Biochemist: The target is the mannitol-specific phosphotransferase system IIBC component from Actinomadura luteofluorescens, possibly just one domain of it.

Target sequence: MNGKDIRKLVIACDAGMGSSVMLAGQLRKALRKQDVAVEHTPVDAIPADADVVVCHTGLAARARRGAGGTPVIPFEVYLGDPAVDRLVKAIKDGGEVDA

Starting nanobody, numbered sequentially along the chain: QVQLQESGGGLVMTGGSLRLSCAVSGRIDDNYIMSWFRQAPGKEREFVSGMELRDGSTYSADSVKDRFTISRDKTKNTVYLQMNSLKPEDTAVYYCAAFQEADEDSTDGVFAYKYWGQGTQVTVSS

The two are predicted to dock like this:
């Protein structure tokens, strides 16, 4: 999937709202000039229309079960994770997104 | 360039309090997020608390949000982490970080630059 084809990015969580809200806010800001909606949802409620799912590594197996064929990008830290940076860069410059 | 130096770590009893300081050398503008991370032995480094310098908005990990408070003294160019009601599971090396937001017009990711301190040890005895 090319990063320019992403229209809906979903952060899958089961932690409290604070960390996921912060990550969503950072992604919305970084992608402000891109036509990308950023949402955060419980890991058990990933919407079917998500183009990419982002989650903490501890949730990756659960997210993959609920995401169907949608790419799941795991990260280790809620702020500054290289996987999240690579995803944002791919969305901005049209790079490939691999899960 | 930005340099960060943590201080204020040490040994404290369960239920106690400690305030960490992060002295910032160099220029930081409103496009930075100042933050604290921690790493316990055998565990991955985790986010603790952060502050957007643009508007002072703060965020904390759920495990600490009712106990830890990030704050800033602009006149001293210093960021703090007030830690209350400490538990043994809070034992870790605590790191200050300064992340510069990438320009939304750039092809950078979320952050253009990430600066880290050397860390300060916090040990909470039971």
């Amino acid at each position: 999937m090319n990063g320019k084809d992403i229209r809906k990015l979903v952060i899958a969580c089961d932690a409290g709202m604070g960390s996921s809200v912060m990550l969503a806010g950072q992604l919305r800001k970084a992608l402000r000039k891109q036509d990308v909606a950023v949402e955060h949802t419980p890991v058990d409620a990933i919407p079917a229309d998500a183009d990419v799912v982002v989650c903490h590594t501890g949730l990756a197996a659960r997210a993959r079960r609920g995401a169907g064929g949608t790419p799941v990008i795991p990260f280790e830290v809620y702020l500054g994770d290289p996987a999240v940076d690579r995803l944002v860069k791919a969305i901005k410059d049209g790079g490939e997104v691999d899960a | 360039q930005v340099q960060l130096q943590e201080s204020g770590g040490g040994l404290v009893m369960t239920g106690g309090s400690l305030r960490l300081s992060c002295a910032v050398s160099g220029r930081i503008d409103d496009n930075y997020i100042m933050s604290w991370f921690r790493q316990a032995p055998g565990k991955e480094r985790e986010f603790v608390s952060g502050m957007e310098l643009r508007d002072g908005s703060t965020y904390s990990a759920d495990s600490v949000k009712d106990r830890f408070t990030i704050s800033r003294d602009k006149t001293k160019n210093t960021v703090y982490l007030q830690m209350n009601s400490l538990k043994p599971e809070d034992t870790a090396v605590y790191y200050c970080a300064a992340f510069q937001e990438a320009d939304e017009d750039s092809t950078d990711g979320v952050f253009a630059y990430k600066y880290w301190g050397q860390g300060t040890q916090v040990t909470v005895s039971s």

Structural biologist: All the structures and effects here come from computation, and none from experiment.

Biochemist: Does F to L at position 111, in the binder's CDR3, weaken the interaction with the target?

Structural biologist: Yes, it is predicted to weaken it greatly. The ring of F111 rests against the target's L79 and G80, and with leucine no reliable binding arrangement emerges. A broad aromatic face may be needed to cover that loop. The starting design remains our reference, the best so far.

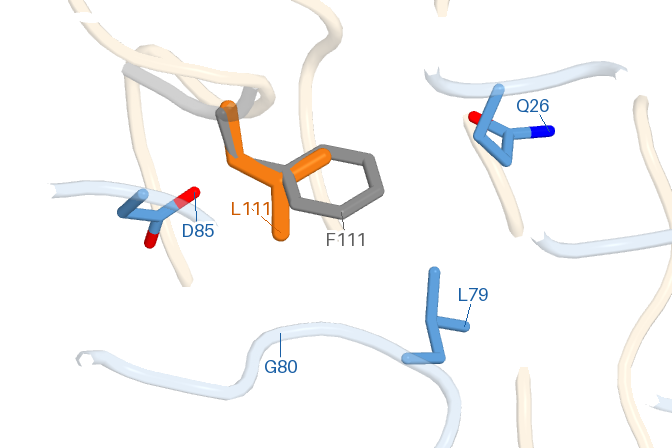
F to L at position 111 near target Q26, L79, G80 and D85, with the old side chain gray, the new one orange and target residues blue. These views use one predicted model apiece and draw its polar contacts as dashes; only those that persist from model to model count as bonds in the text.

Biochemist: Rate S to V at position 35, in CDR1, as a modification to binding.

Structural biologist: Beneficial, the prediction says. Serine only grazes the target's L79, whereas valine sits against it, plausibly giving that leucine a better nonpolar partner. The binder's I33 trades L79 for M22, and its E44 gains a hydrogen bond to H56. This design becomes the reference.

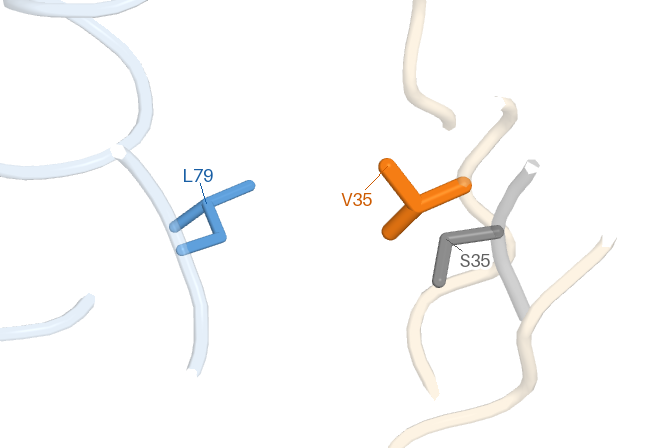
S to V at position 35, beside target L79.

Biochemist: In what direction, if any, would I to L at position 33 in CDR1, plus T to E at position 107 in CDR3, move binding?

Structural biologist: Downward, as modelled. L33 keeps isoleucine's contacts with the target's M22 and Q26, but E107 brings negative charge close to the target's D93. The binder's E52 and E101 also lose hydrogen bonds to Q26. Repulsion may contribute, though the two mutations cannot be separated. Neither is kept.

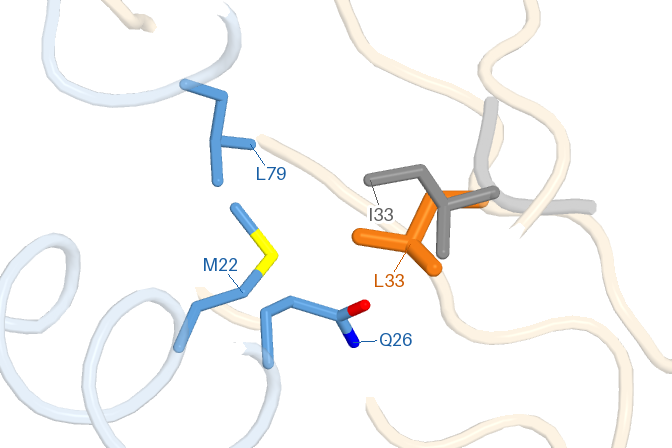
I to L at position 33, with target M22, Q26 and L79.

Biochemist: With I to L at position 33 and V to A at position 35, is binding tightened or loosened?

Structural biologist: Much loosened, by the look of the prediction. L33 keeps the target's Q26 but swaps M22 for L79, while alanine hardly reaches L79. That fits a need for some nonpolar bulk at 35, although L33 may share the blame. V35 stays.

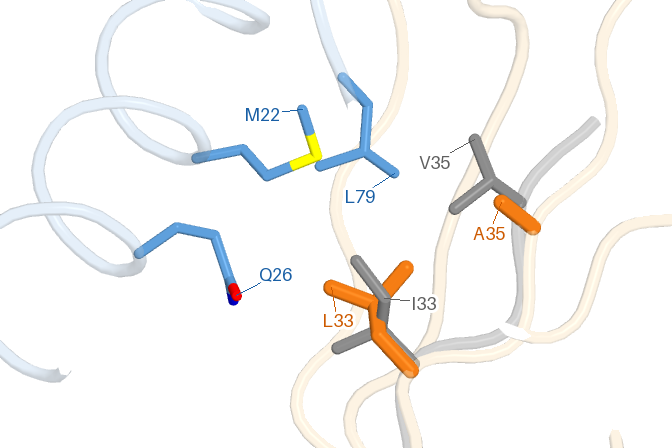
I to L at position 33 and V to A at position 35, with target M22, Q26 and L79.

Biochemist: Does F to M at position 99 with D to E at position 108, both in CDR3, weaken the interaction?

Structural biologist: Yes, in the model it does. Methionine retains phenylalanine's contact with the target's L79 and adds G80, and position 108 keeps its backbone hydrogen bond to K92. Apart from a lost hydrogen bond between the binder's E52 and Q26, the contacts explain little. The reference stands.

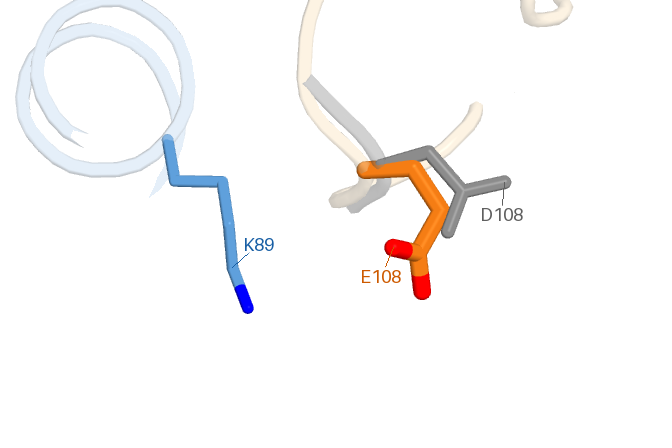
D to E at position 108, near target K89.

Biochemist: Rate F to D at position 99 by itself.

Structural biologist: Very harmful, most likely, as the prediction no longer settles on a credible complex. Aspartate replaces a ring lying against the target's L79, and burying a charge beside that leucine is probably costly. F99 stays.

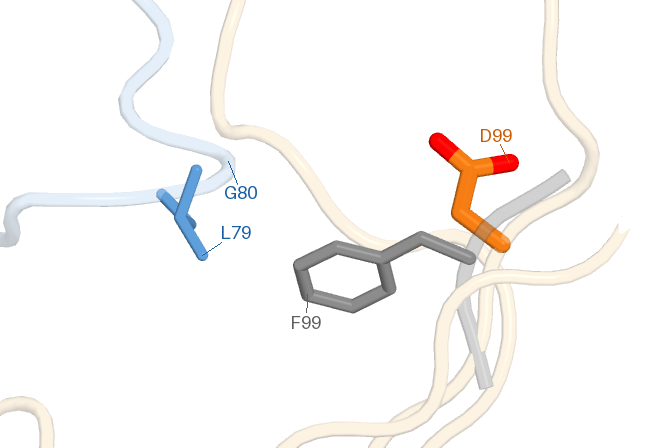
F to D at position 99, overlaid on the reference pose, with target L79 and G80.

Biochemist: Which way would I to N at position 33 move binding?

Structural biologist: Downward, by the calculation. Asparagine still touches the target's M22 and replaces isoleucine's packing against Q26 with a hydrogen bond, while the binder's F47 loses L79. The polar bond apparently does not make up for isoleucine's fit, so I33 stays.

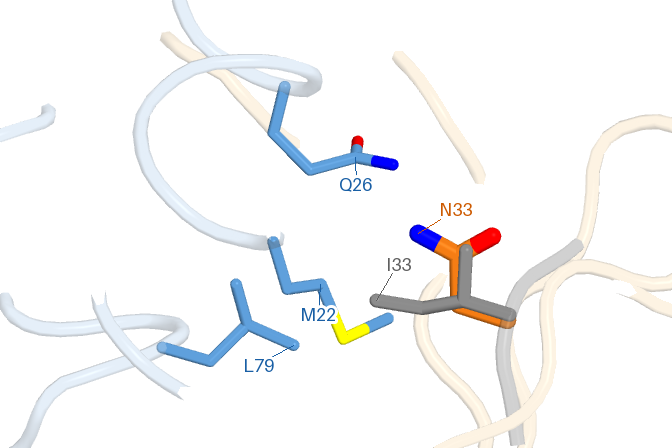
I to N at position 33, with target M22, Q26 and L79.

Biochemist: With E to V at position 104 and S to L at position 106, both in CDR3, is binding tightened or loosened?

Structural biologist: Greatly loosened in the prediction, which yields no dependable pose. In the reference, E104 lies against the target's R32 and K33, forming a salt bridge with R32, and the backbone of S106 hydrogen bonds to K92. Valine cannot supply that salt bridge, but either mutation could be responsible. Both are dropped.

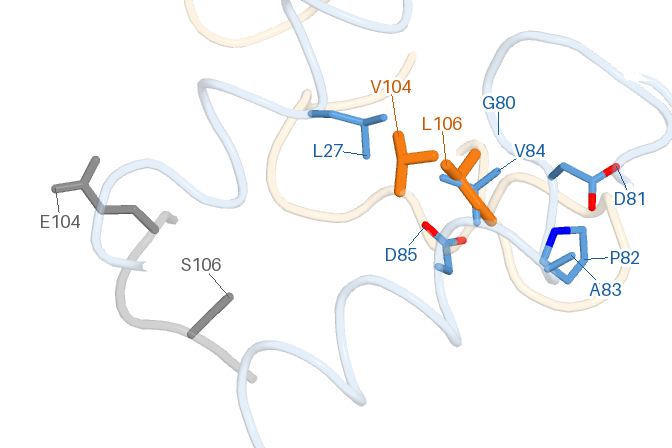
E to V at position 104 and S to L at position 106, overlaid on the reference pose, with target L27 and G80 through D85.

Biochemist: Does K to H at position 114, in CDR3, weaken the interaction?

Structural biologist: Yes, the computed loss is large. Lysine lies against the target's G80, hydrogen bonds to its backbone and forms a salt bridge with D85. Histidine merely brushes G80, presumably because it is shorter and mostly uncharged. K114 stays.

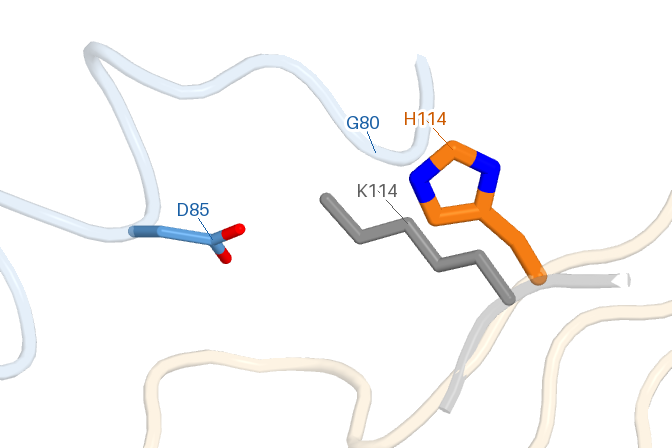
K to H at position 114, with target G80 and D85.

Biochemist: Rate E to L at position 104.

Structural biologist: Harmful, according to the model. Leucine still touches the target's K33 but gives up R32 and the salt bridge. New contacts elsewhere, including the binder's V110 against A30, come with other losses. This basic patch seems to prefer an acidic partner, and E104 stays.

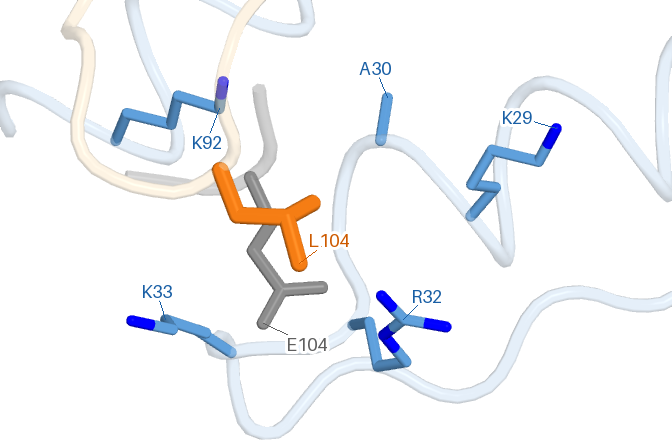
E to L at position 104, with target K29, A30, R32, K33 and K92.

Biochemist: In what direction would D to G at position 103 and G to R at position 109, both in CDR3, move binding?

Structural biologist: Steeply downward, as computed. Position 103 loses its faint contact with the target's K92. G109 skims several target residues, including V88, K89 and K92, whereas arginine leans on D85. The binder also loses the salt bridge from D105 to K33 and the backbone bond from D108 to K92. Added bulk or flexibility may disturb the loop, and neither mutation is kept.

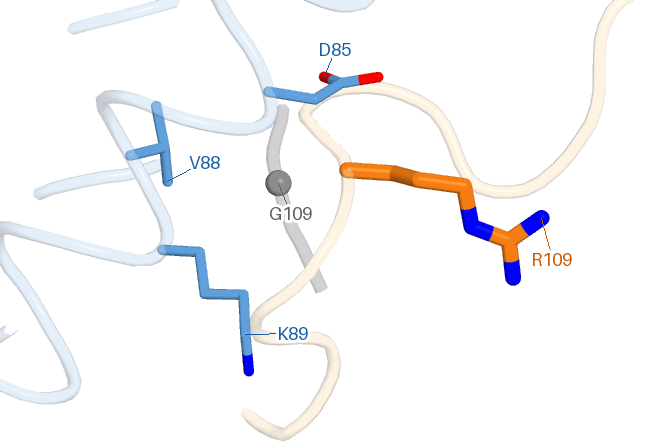
G to R at position 109, with target D85, V88 and K89.

Biochemist: With K to D at position 114, is binding tightened or loosened?

Structural biologist: Much loosened, the prediction suggests. Aspartate loses lysine's bonds to the target's G80 and D85 and finds no lasting replacement. Together with histidine, this points to a need for a long, positive side chain. The reference is unchanged.

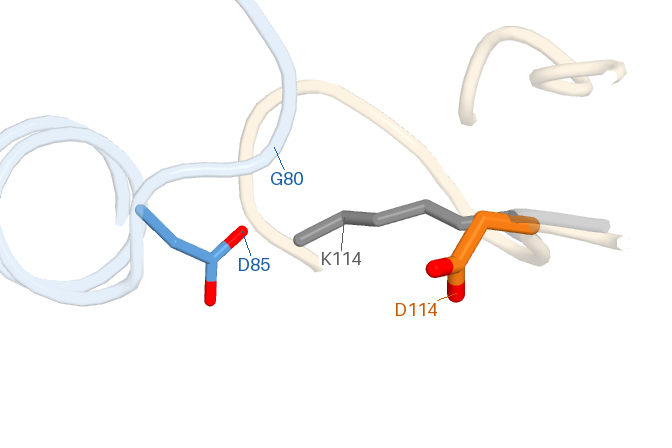
K to D at position 114, with target G80 and D85.

Biochemist: Does S to Y at position 106 with Y to K at position 113, both in CDR3, weaken the interaction?

Structural biologist: No, the interaction is predicted to tighten. Y106 keeps serine's backbone hydrogen bond to the target's K92, and position 113 has no steady target contact before or after. Nearby, the binder's T107 settles against K92, and its D108 exchanges a backbone bond to K92 for a salt bridge with K89, though it also nears the acidic D93. The gain may come indirectly from the loop's seating, and neither mutation can claim it alone. Both enter the new reference.

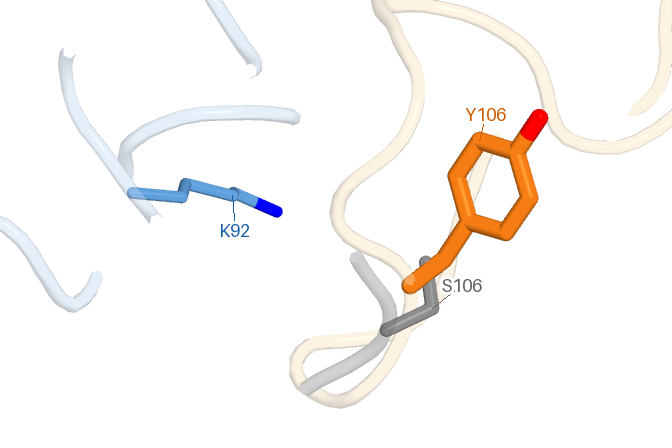
S to Y at position 106, beside target K92.

Biochemist: Rate T to W at position 107.

Structural biologist: Harmful, on the computed evidence. Threonine fits against the target's K92 and D93, while tryptophan only skims K92, despite its size. The binder's A102 gains a backbone bond to R32, but this spot seems to suit a compact residue. T107 stays.

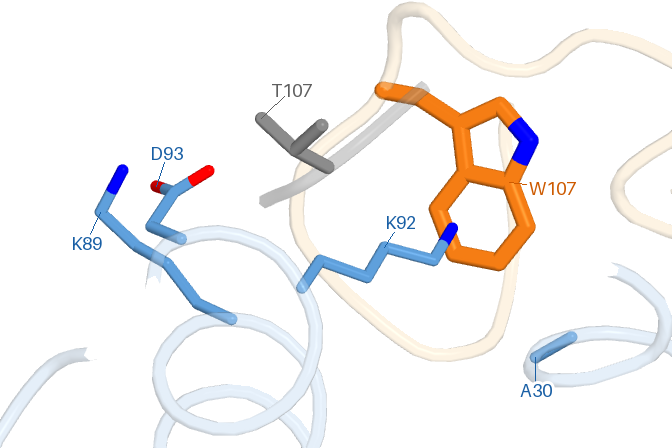
T to W at position 107, with target A30, K89, K92 and D93.

Biochemist: Which way would Y to Q at position 59 in CDR2, plus F to V at position 99, move binding?

Structural biologist: Far downward, in the model. Tyrosine covers the target's V21 and M22, but glutamine keeps only M22. Valine scarcely reaches phenylalanine's partner L79, which the binder's F47 also loses. Removing two rings probably leaves nonpolar surface poorly covered, though their shares are unknown. Both rings stay.

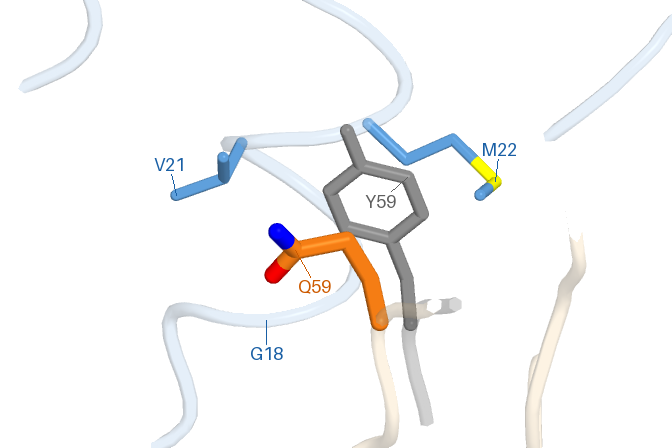
Y to Q at position 59, with target G18, V21 and M22.

Biochemist: With D to Y at position 108 and F to S at position 111, is binding tightened or loosened?

Structural biologist: Severely loosened, as predicted, and the binder shifts its position. Y108 gives up the salt bridge to the target's K89 and meets L27, V84 and V88. S111 holds none of phenylalanine's contacts with Q26, L79 and G80, and the binder's I33, V35 and F37 all lose partners. The new nonpolar contacts seem unable to replace the old seating, so the pair is dropped.

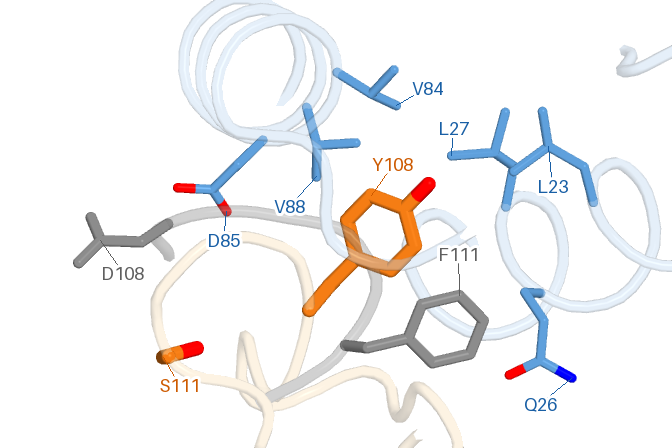
D to Y at position 108 and F to S at position 111, with the old binder overlaid on the new pose, near target L23, Q26, L27, V84, D85 and V88.

Biochemist: Does V to L at position 110, in CDR3, weaken the interaction?

Structural biologist: No, the predicted interaction is essentially unaffected. Leucine keeps valine's contact with the target's Q26 and its backbone hydrogen bond to D85, and also reaches L27. There seems to be room for the extra carbon but no clear reward, so V110 stays.

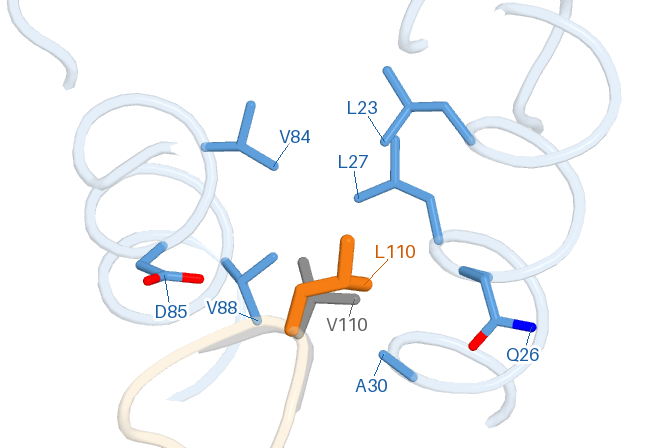
V to L at position 110, with target residues including Q26, L27 and D85.

Biochemist: Rate F to L at position 111, this time in the current reference.

Structural biologist: Very harmful again, in the prediction. Phenylalanine spans the target's Q26, L79 and G80, whereas leucine makes only glancing contacts and misses L79. The binder's V35 and F47 lose L79 too, suggesting that the ring helps seat the whole cluster. F111 stays.

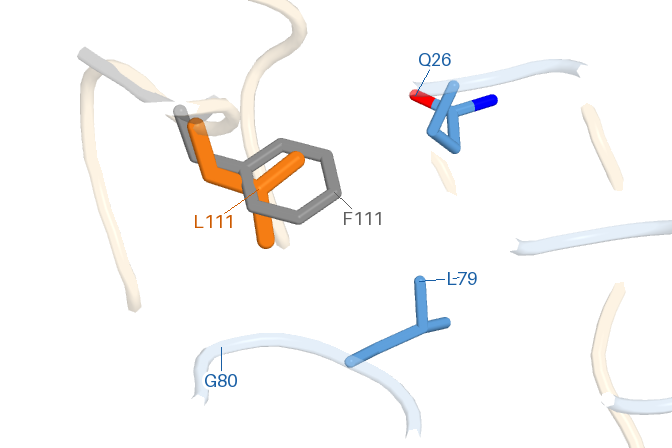
F to L at position 111, with target Q26, L79 and G80.

Biochemist: In what direction would G to K at position 50, in CDR2, move binding?

Structural biologist: Downward, as modelled. Lysine presses against the target's M22, which glycine only grazes, and the binder's Y59 gains hydrogen bonds to the backbone of G18 and S19. However, its I33 loses both M22 and Q26, and F47 loses S19. The long side chain probably crowds its neighbours, so G50 stays.

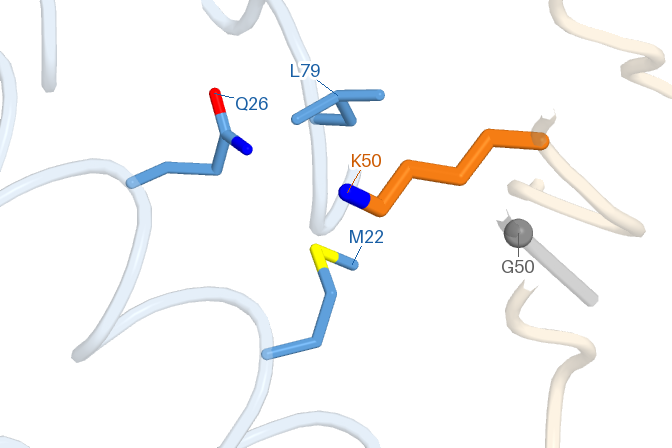
G to K at position 50, with target M22, Q26 and L79.

Biochemist: Which design comes out best overall?

Structural biologist: The one carrying S to V at position 35, S to Y at position 106 and Y to K at position 113. It is predicted to bind far better than the start, with a confidently modelled interface.

Its sequence: QVQLQESGGGLVMTGGSLRLSCAVSGRIDDNYIMVWFRQAPGKEREFVSGMELRDGSTYSADSVKDRFTISRDKTKNTVYLQMNSLKPEDTAVYYCAAFQEADEDYTDGVFAKKYWGQGTQVTVSS

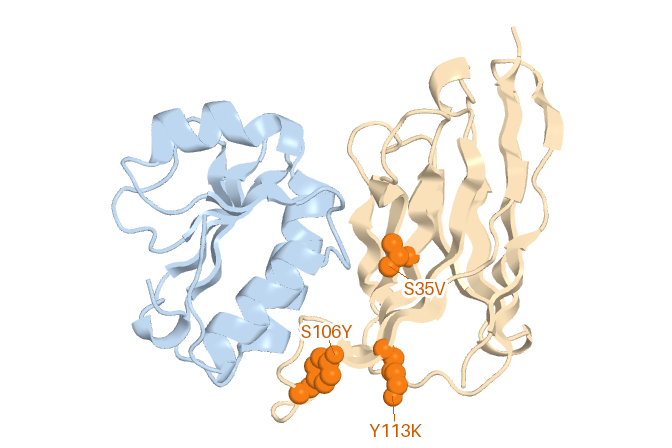
The final complex, with the target pale blue, the binder pale orange and side chains that differ from the start as orange spheres.

Biochemist: What does this target want from a binder?

Structural biologist: The predictions favor a close nonpolar fit around the target's L79, supplied by the binder's V35, F37, F47, F99 and F111, with the clearest case for an aromatic ring at 111. The binder's I33 and Y59 cover the target's M22, with a small residue at 50 apparently leaving them room.

Around that core, they favor complementary charges. The binder's K114 holds the target's G80 and D85, its E52 and E101 engage Q26 and K29, its E104 pairs with R32 or K33, and its D108 meets K89. Y106 and K113 are supported only as a pair, T107 suits the surface at K92 and D93, and position 110 accepts valine or leucine.

They argue against shrinking or charging the residues around L79, removing the charge at 104 or 114, and adding bulk at 50 or 107. A new contact is rarely expected to pay when established ones are lost with it.